Shaping a nanobody to the surface of PknD

This site poses the problem of covering a chemically mixed surface. Aromatic and aliphatic side chains sit among amides and charged groups, so a binder must bury greasy atoms without stranding polar ones. The target is a portion of PknD, a mycobacterial serine/threonine protein kinase, and the binder is a nanobody. All structures and effects of sequence changes are inferred from computer prediction, not measured.

Target sequence: MLPFTGLNGPTPVAVGPGGAVYVGDYYNNRVVQLASGSFAETELPFTGLKAPAGVAVDSSGAVYVCDAYNNRVLKLSAGASTQIVLPFTELVFPTAVAVDKTGAVYVSDSPKNQILKLPAGAGSPTVLPLSGLNHPEGVAVDAAGNVYVTDSNNNRVLKLPAH

Starting nanobody: QVQLVESGGGLVQAGGSLRLSCTASGRTDGLDLMAWFRQAPGKEREFLATVYLIDDSTYYMDSVKGRFTISRDKGKNTVYLQMDSLKPEDTAVYYCTAFTGPYDSRYYWGQGTQVTVSS

Computed backbone of the complex, before any changes:
Amino acid sequence: MLPFTGLNGPTPVAVGPGGAVYVGDYYNNRVVQLASGSFAETELPFTGLKAPAGVAVDSSGAVYVCDAYNNRVLKLSAGASTQIVLPFTELVFPTAVAVDKTGAVYVSDSPKNQILKLPAGAGSPTVLPLSGLNHPEGVAVDAAGNVYVTDSNNNRVLKLPAH
Amino acid sequence: QVQLVESGGGLVQAGGSLRLSCTASGRTDGLDLMAWFRQAPGKEREFLATVYLIDDSTYYMDSVKGRFTISRDKGKNTVYLQMDSLKPEDTAVYYCTAFTGPYDSRYYWGQGTQVTVSS
Repeated sequence: MLPFTGLNGPTPVAVGPGGAVYVGDYYNNRVVQLASGSFAETELPFTGLKAPAGVAVDSSGAVYVCDAYNNRVLKLSAGASTQIVLPFTELVFPTAVAVDKTGAVYVSDSPKNQILKLPAGAGSPTVLPLSGLNHPEGVAVDAAGNVYVTDSNNNRVLKLPAH
Repeated sequence: QVQLVESGGGLVQAGGSLRLSCTASGRTDGLDLMAWFRQAPGKEREFLATVYLIDDSTYYMDSVKGRFTISRDKGKNTVYLQMDSLKPEDTAVYYCTAFTGPYDSRYYWGQGTQVTVSS
């Protein structure tokens, strides 16, 4: 058992560079990191979180969180004390986030039945060409750029090939 | 295993008001949010407003902000949509929705209630 303390409804989990573990502590409105080896526990300096429902970490150690009750996705660069709000507009209760090798960010906009992609440095996202979604909850991306989506209310998993 | 029943739809003249209600039943002890959508003929479903059941905070789309108010009765598992200053373009079927949070990850829809705004 990993030695996190005081968790309440922890739901999203990600592993970052060097094996550190990041957890969205959903009902405590925080993101906590547990360092590999030492097991030092650190609360990340996100501000104003409400119901962190998704977490991802890129190869630089930047942390991405679905701040679900605030309808936004935040990014905190490794070592930074100030978060940025990624330019996902009109989100409704984002539930999952993933980041690929190019820095593109993928977000499930579950109540709107869509998955959004924000390429690194882009000013606005695009909707991925996935049809017939019903409350998609999870999103993941593999090393080749294939996108995997749990289409939860249809009881299926979809793959969108890289291209 | 959550059932949602909407009520309060009907015919109203432009400039009028209407209050919709939605009662959740079944396994409601894990609900994180309830929300309202609408769908006009030939249009996609449109999100309107949500209330987050943990802290009663609310969020509105700009198209209805200031005219529509979402609220709830904590003791009755009921949410309301107060619709004021109604316009003919508000004519639609209005749907109540609920989400059970990340543990269960289920999203439920009601059957809808018709609102018709005449000029």

Numbering runs sequentially along each chain, without an antibody scheme. The nanobody meets the target through its three loops, CDR1 to CDR3, and part of its framework. Every replacement is in the nanobody, and each mutant is built on and compared with the current lead, initially the starting design.

We begin in CDR3 with Asp104Asn and Tyr107Met. Asp104 has no lasting contact, while Tyr107 rests on target Pro111 and His135. The mutant greatly outperforms the start in silico and becomes the current lead. Met107 keeps both contacts and adds a backbone hydrogen bond to target Asn153, Asn104 remains unengaged, and the pose shifts. A flexible side chain may let the loop settle better, though removing a negative charge could also matter.

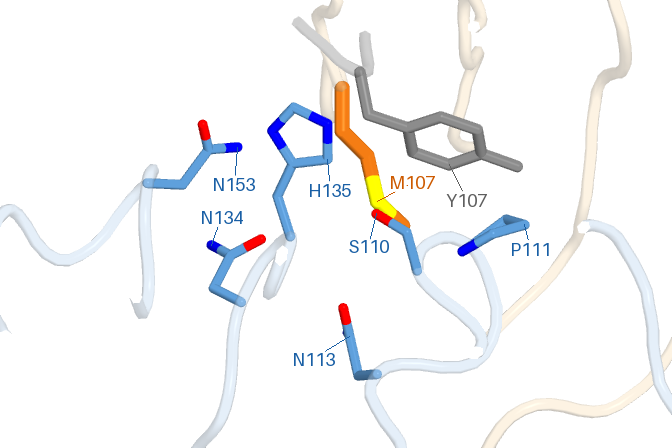
Tyr107Met near target Pro111, His135 and Asn153, with the old side chain gray, the new one orange and target residues blue. Dashes in these pictures mark polar contacts in a single prediction; the text follows the consensus of the predictions, so the two can differ.

Gly101Phe alters a CDR3 residue that only grazes target Phe93. It is predicted to strengthen binding and is carried forward. The new ring lies against target Thr11, Tyr26, Ala53, Phe93 and Thr95, and its backbone hydrogen-bonds to that tyrosine. It probably fills a largely nonpolar hollow that glycine leaves empty.

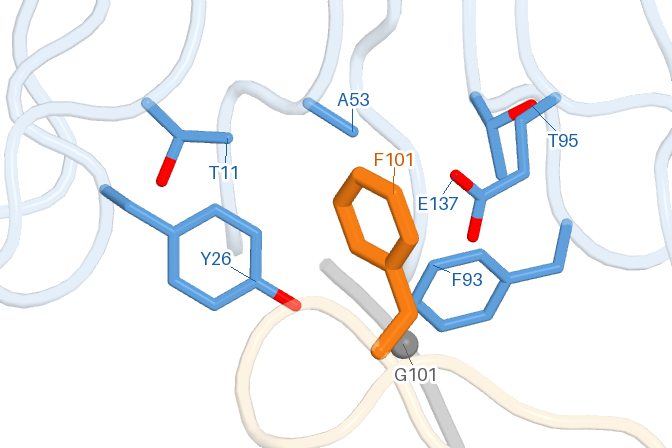
Gly101Phe among target Thr11, Tyr26, Ala53, Phe93 and Thr95.

Next come Leu33Asp and Pro102Tyr. Leu33 in CDR1 touches target Phe93 and Pro111, and Pro102 in CDR3 touches target Thr11 and Tyr26. The pair is predicted to be severely damaging and is dropped. No reliable binding arrangement emerges, so we can only suspect the charge on a greasy patch or the loss of proline's rigidity.

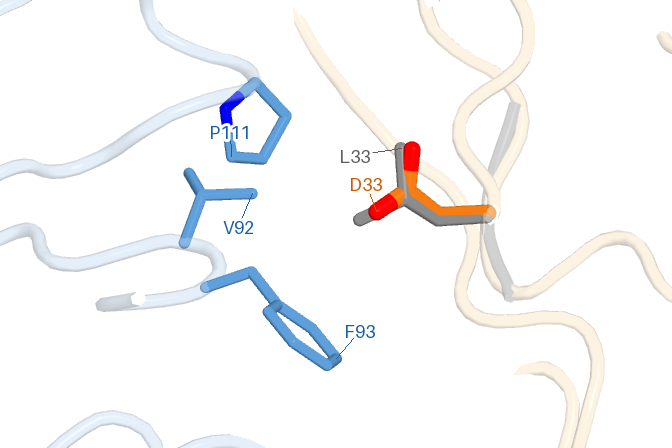
Leu33Asp, overlaid on the earlier design's pose, near target Val92, Phe93 and Pro111.

Tyr59Arg changes a CDR2 residue lying on target Glu90 and Val92, while Phe101Thr changes the ring in the hollow. This mutant underperforms in silico and is set aside. Arg59 hydrogen-bonds to target Asn71 and the Leu91 backbone, but Thr101 reaches only target Phe93. The new bonds apparently do not repay the lost packing.

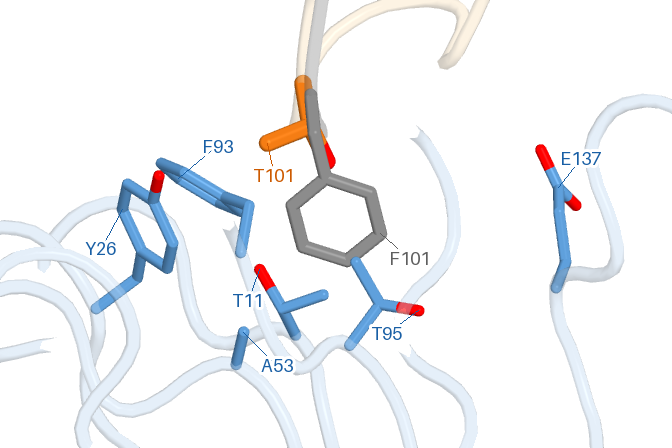
Phe101Thr beside target Thr11, Tyr26, Ala53, Phe93 and Thr95.

Met107Arg revisits the residue over target Pro111 and His135. It is expected to hurt badly, so methionine stays. Arginine preserves the old contacts and even adds a hydrogen bond to the target's Pro111 backbone. The contacts do not explain this result.

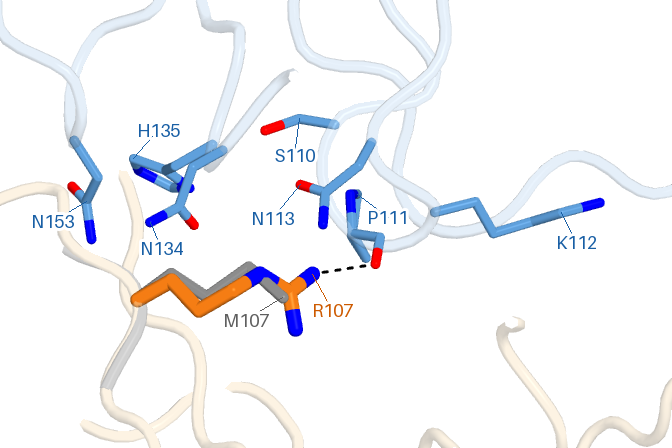
Met107Arg near target Pro111, His135 and Asn153.

Phe99Gly concerns a CDR3 ring that spans target Phe93, Ser110, Pro111 and His135. The replacement is predicted to weaken binding sharply and is rejected. Glycine holds none of these contacts, and nanobody Leu33 also leaves target Pro111. The ring seems both to cover this patch and to support its neighbors.

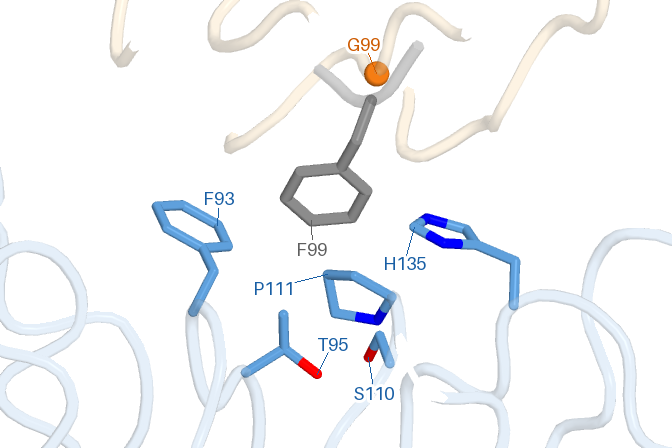
Phe99Gly facing target Phe93, Ser110, Pro111 and His135.

Now consider Asp32Asn with Ser57Arg. Asp32 in CDR1 hydrogen-bonds to target Tyr69 and touches both it and Phe93, whereas Ser57 in CDR2 has no stable partner. The combination is predicted to be advantageous and becomes the current lead. Asn32 retains the hydrogen bond and the contact with target Phe93, and Arg57 bonds to target Asn71 and the Tyr69 backbone. Either a neutral amide beside aromatic rings or arginine's longer reach could be responsible.

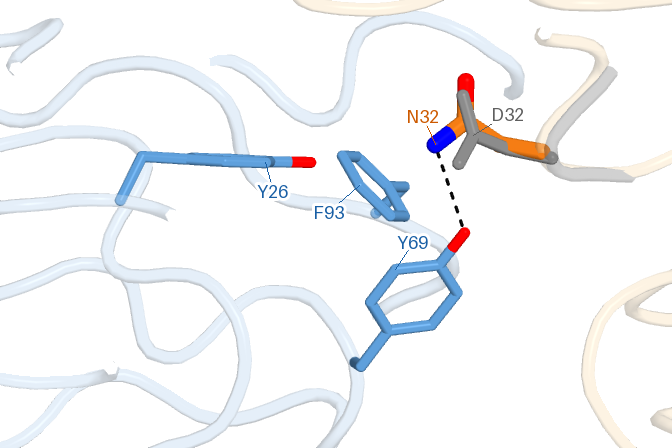
Asp32Asn near target Tyr26, Tyr69 and Phe93.

Phe99Arg returns to the ring between target Phe93 and His135. The mutant heavily underperforms in silico and is discarded. Arginine still touches target Pro111 and His135 but misses Phe93 and Ser110, and nanobody Asn32 loses its contacts. A charged chain is probably a poor substitute for a flat, nonpolar face.

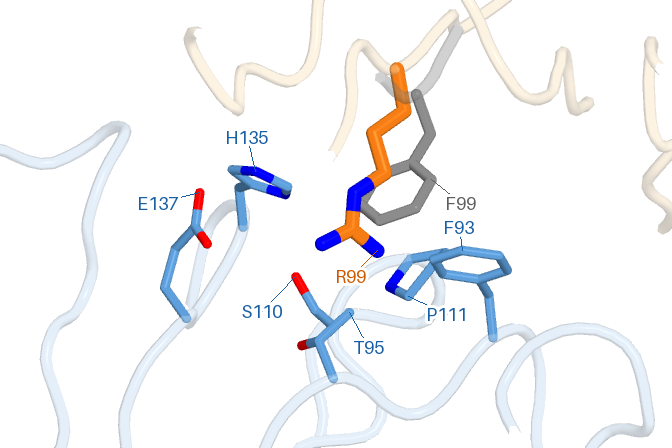
Phe99Arg amid target Phe93, Ser110, Pro111 and His135.

Ile54Asp changes a CDR2 residue resting on target Tyr69, and Phe99Leu changes that same CDR3 ring. Together they are expected to hurt, and neither is kept. Asp54 stays on the tyrosine and gains a salt bridge to target Lys50, while Leu99 touches only target Phe93. Leucine may be too small to span the patch, although the aspartate's share is unknown.

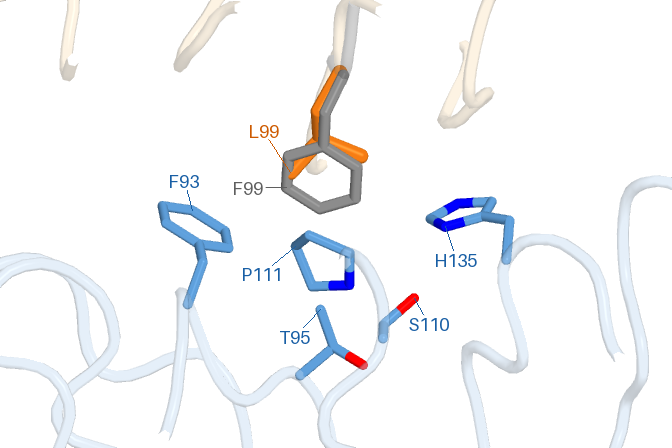
Phe99Leu beside target Phe93, Ser110, Pro111 and His135.

In Leu33Trp with Tyr59Met, the leucine starts against target Pro111 and the tyrosine against target Glu90 and Val92. Binding is predicted to weaken greatly, so the current lead stands. Both new residues keep those contacts, with Trp33 adding target Phe93 and Met59 adding target Leu91. However, nanobody Asn32, Phe37 and Phe99 each lose a contact, which may reflect crowding by tryptophan.

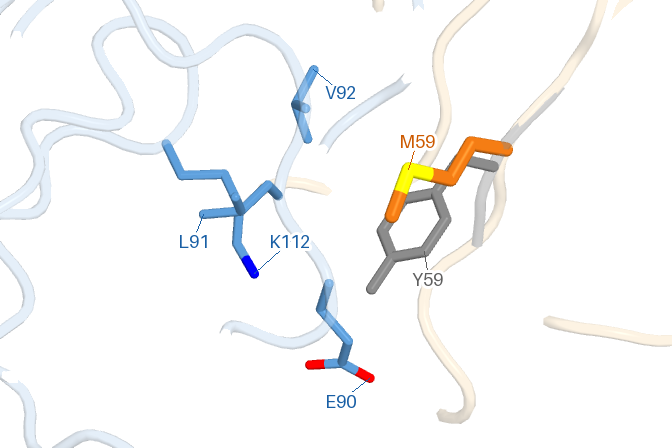
Tyr59Met near target Glu90, Leu91 and Val92.

Arg57Val replaces the hydrogen-bond partner of target Tyr69 and Asn71, and Pro102Trp replaces a residue on target Tyr26. The prediction is for serious damage, and both are abandoned. Val57 loses touch with the target, while Trp102 lies on target Gly9, Thr11 and Tyr27 and hydrogen-bonds to the threonine. Those gains may not offset the lost arginine bonds or an altered loop shape.

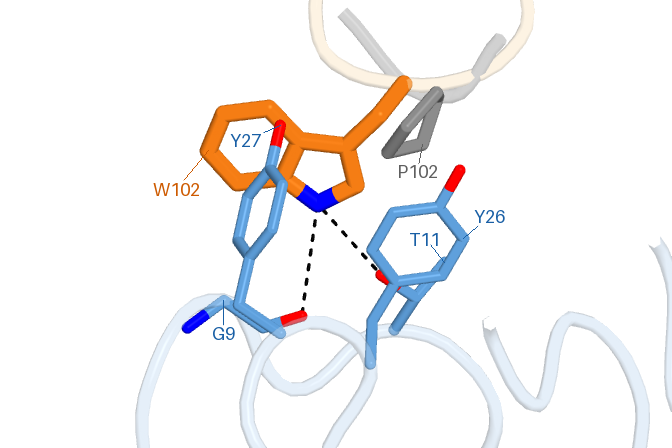
Pro102Trp near target Gly9, Thr11, Tyr26 and Tyr27.

Leu33Tyr changes the leucine on target Pro111, alongside Arg106Tyr in CDR3, where the backbone bonds to target His135. This mutant underperforms by a wide margin in silico and is not retained. Tyr33 adds target Phe93 and a hydrogen bond to His135, but Tyr106 disengages, and nanobody Tyr52 and Arg57 each lose a hydrogen bond. Extra bulk may be disturbing the fit, though either replacement could be at fault.

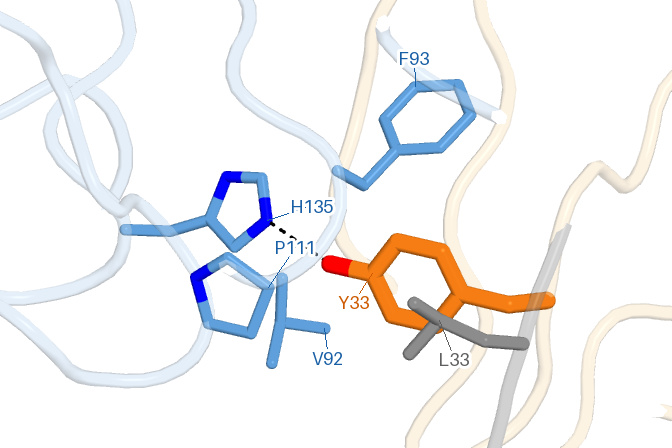
Leu33Tyr beside target Phe93, Pro111 and His135.

Thr100Gln, at a CDR3 residue that brushes target His135, is paired with Met107Arg, at the methionine over target Pro111 and His135. The pair is predicted to be tolerated, with no clear gain, and the current lead is unchanged. Gln100 remains marginal, while Arg107 keeps methionine's contacts and bonds to the target backbone at Ser110 and Pro111. Since Met107Arg alone fares much worse on an earlier lead, its effect seems to depend on context, perhaps on Gln100 or on the replacements at 32 and 57.

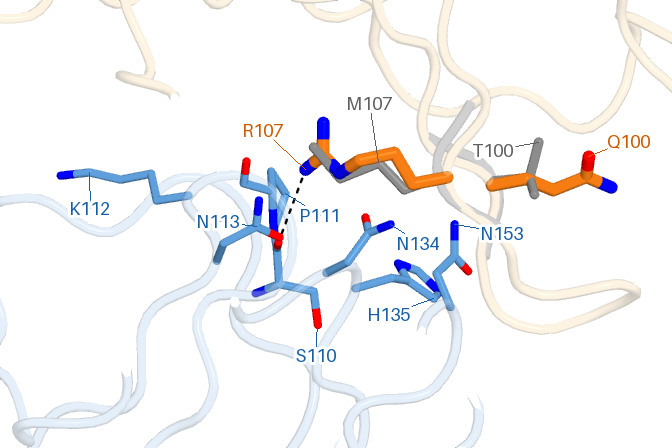
Met107Arg and Thr100Gln near target Ser110, Pro111, His135 and Asn153.

Tyr59Glu and Phe101Asn exchange the rings on target Glu90 and Val92 and in the hollow by target Phe93. They are expected to hurt severely and are dropped. Glu59 only skims target Asn71, and Asn101 hardly reaches target Tyr26 and Tyr27. Lost packing is the likely cause, possibly compounded by repulsion from target Glu90.

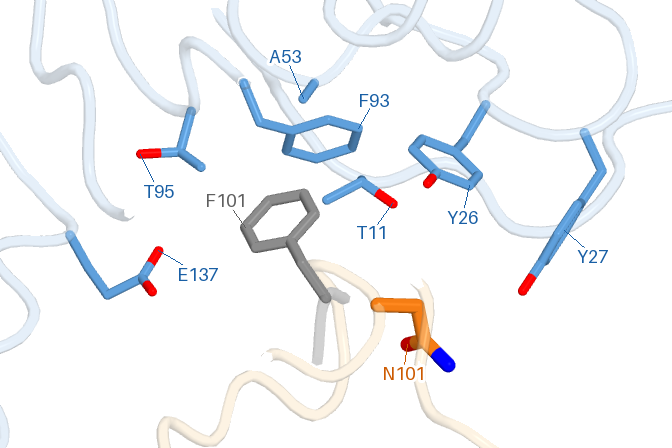
Phe101Asn near target Thr11, Tyr26, Tyr27 and Phe93.

Arg57Tyr again changes the residue bonded to target Tyr69 and Asn71. Predicted binding is essentially unchanged, and arginine stays. Tyr57 forms neither hydrogen bond but leans on target Asn71, suggesting that packing can stand in for polar contacts here.

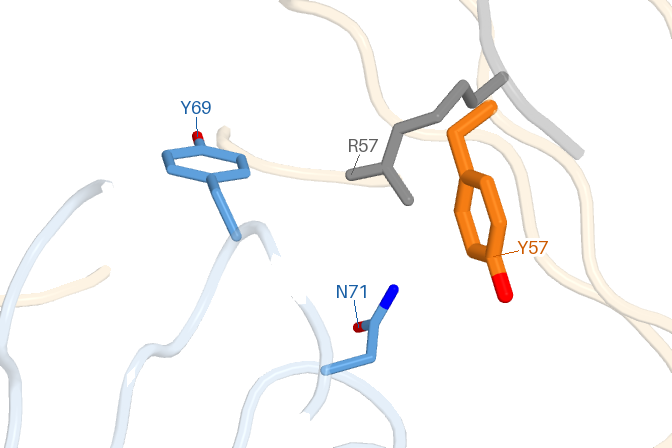
Arg57Tyr beside target Tyr69 and Asn71.

The best design overall carries Asp32Asn, Ser57Arg, Gly101Phe, Asp104Asn and Tyr107Met. It far outperforms the start in silico, and its interface is modelled with confidence.

Final nanobody: QVQLVESGGGLVQAGGSLRLSCTASGRTDGLNLMAWFRQAPGKEREFLATVYLIDDRTYYMDSVKGRFTISRDKGKNTVYLQMDSLKPEDTAVYYCTAFTFPYNSRMYWGQGTQVTVSS

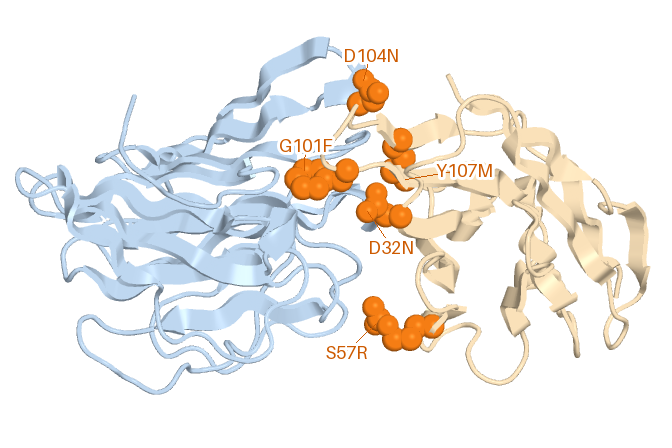
The final complex, with the target pale blue, the nanobody pale orange and side chains that differ from the start as orange spheres.

The predictions favor two nanobody phenylalanines flanking target Phe93. Phe99 extends toward target Pro111 and His135, and Phe101 fills the hollow by target Thr11, Tyr26, Ala53 and Thr95. Around them, the nanobody does well with methionine at 107, a neutral amide at 32, and a side chain at 57 long enough to reach target Asn71, such as arginine or tyrosine. Leu33, Tyr59 and Pro102 seem worth keeping, although they are only ever replaced in pairs with other residues. The predictions argue against small or polar residues at 99 and 101, and more tentatively against charge or bulk at 33 and large rings at 102. On this surface, an added hydrogen bond or salt bridge is not expected to make up for lost aromatic packing.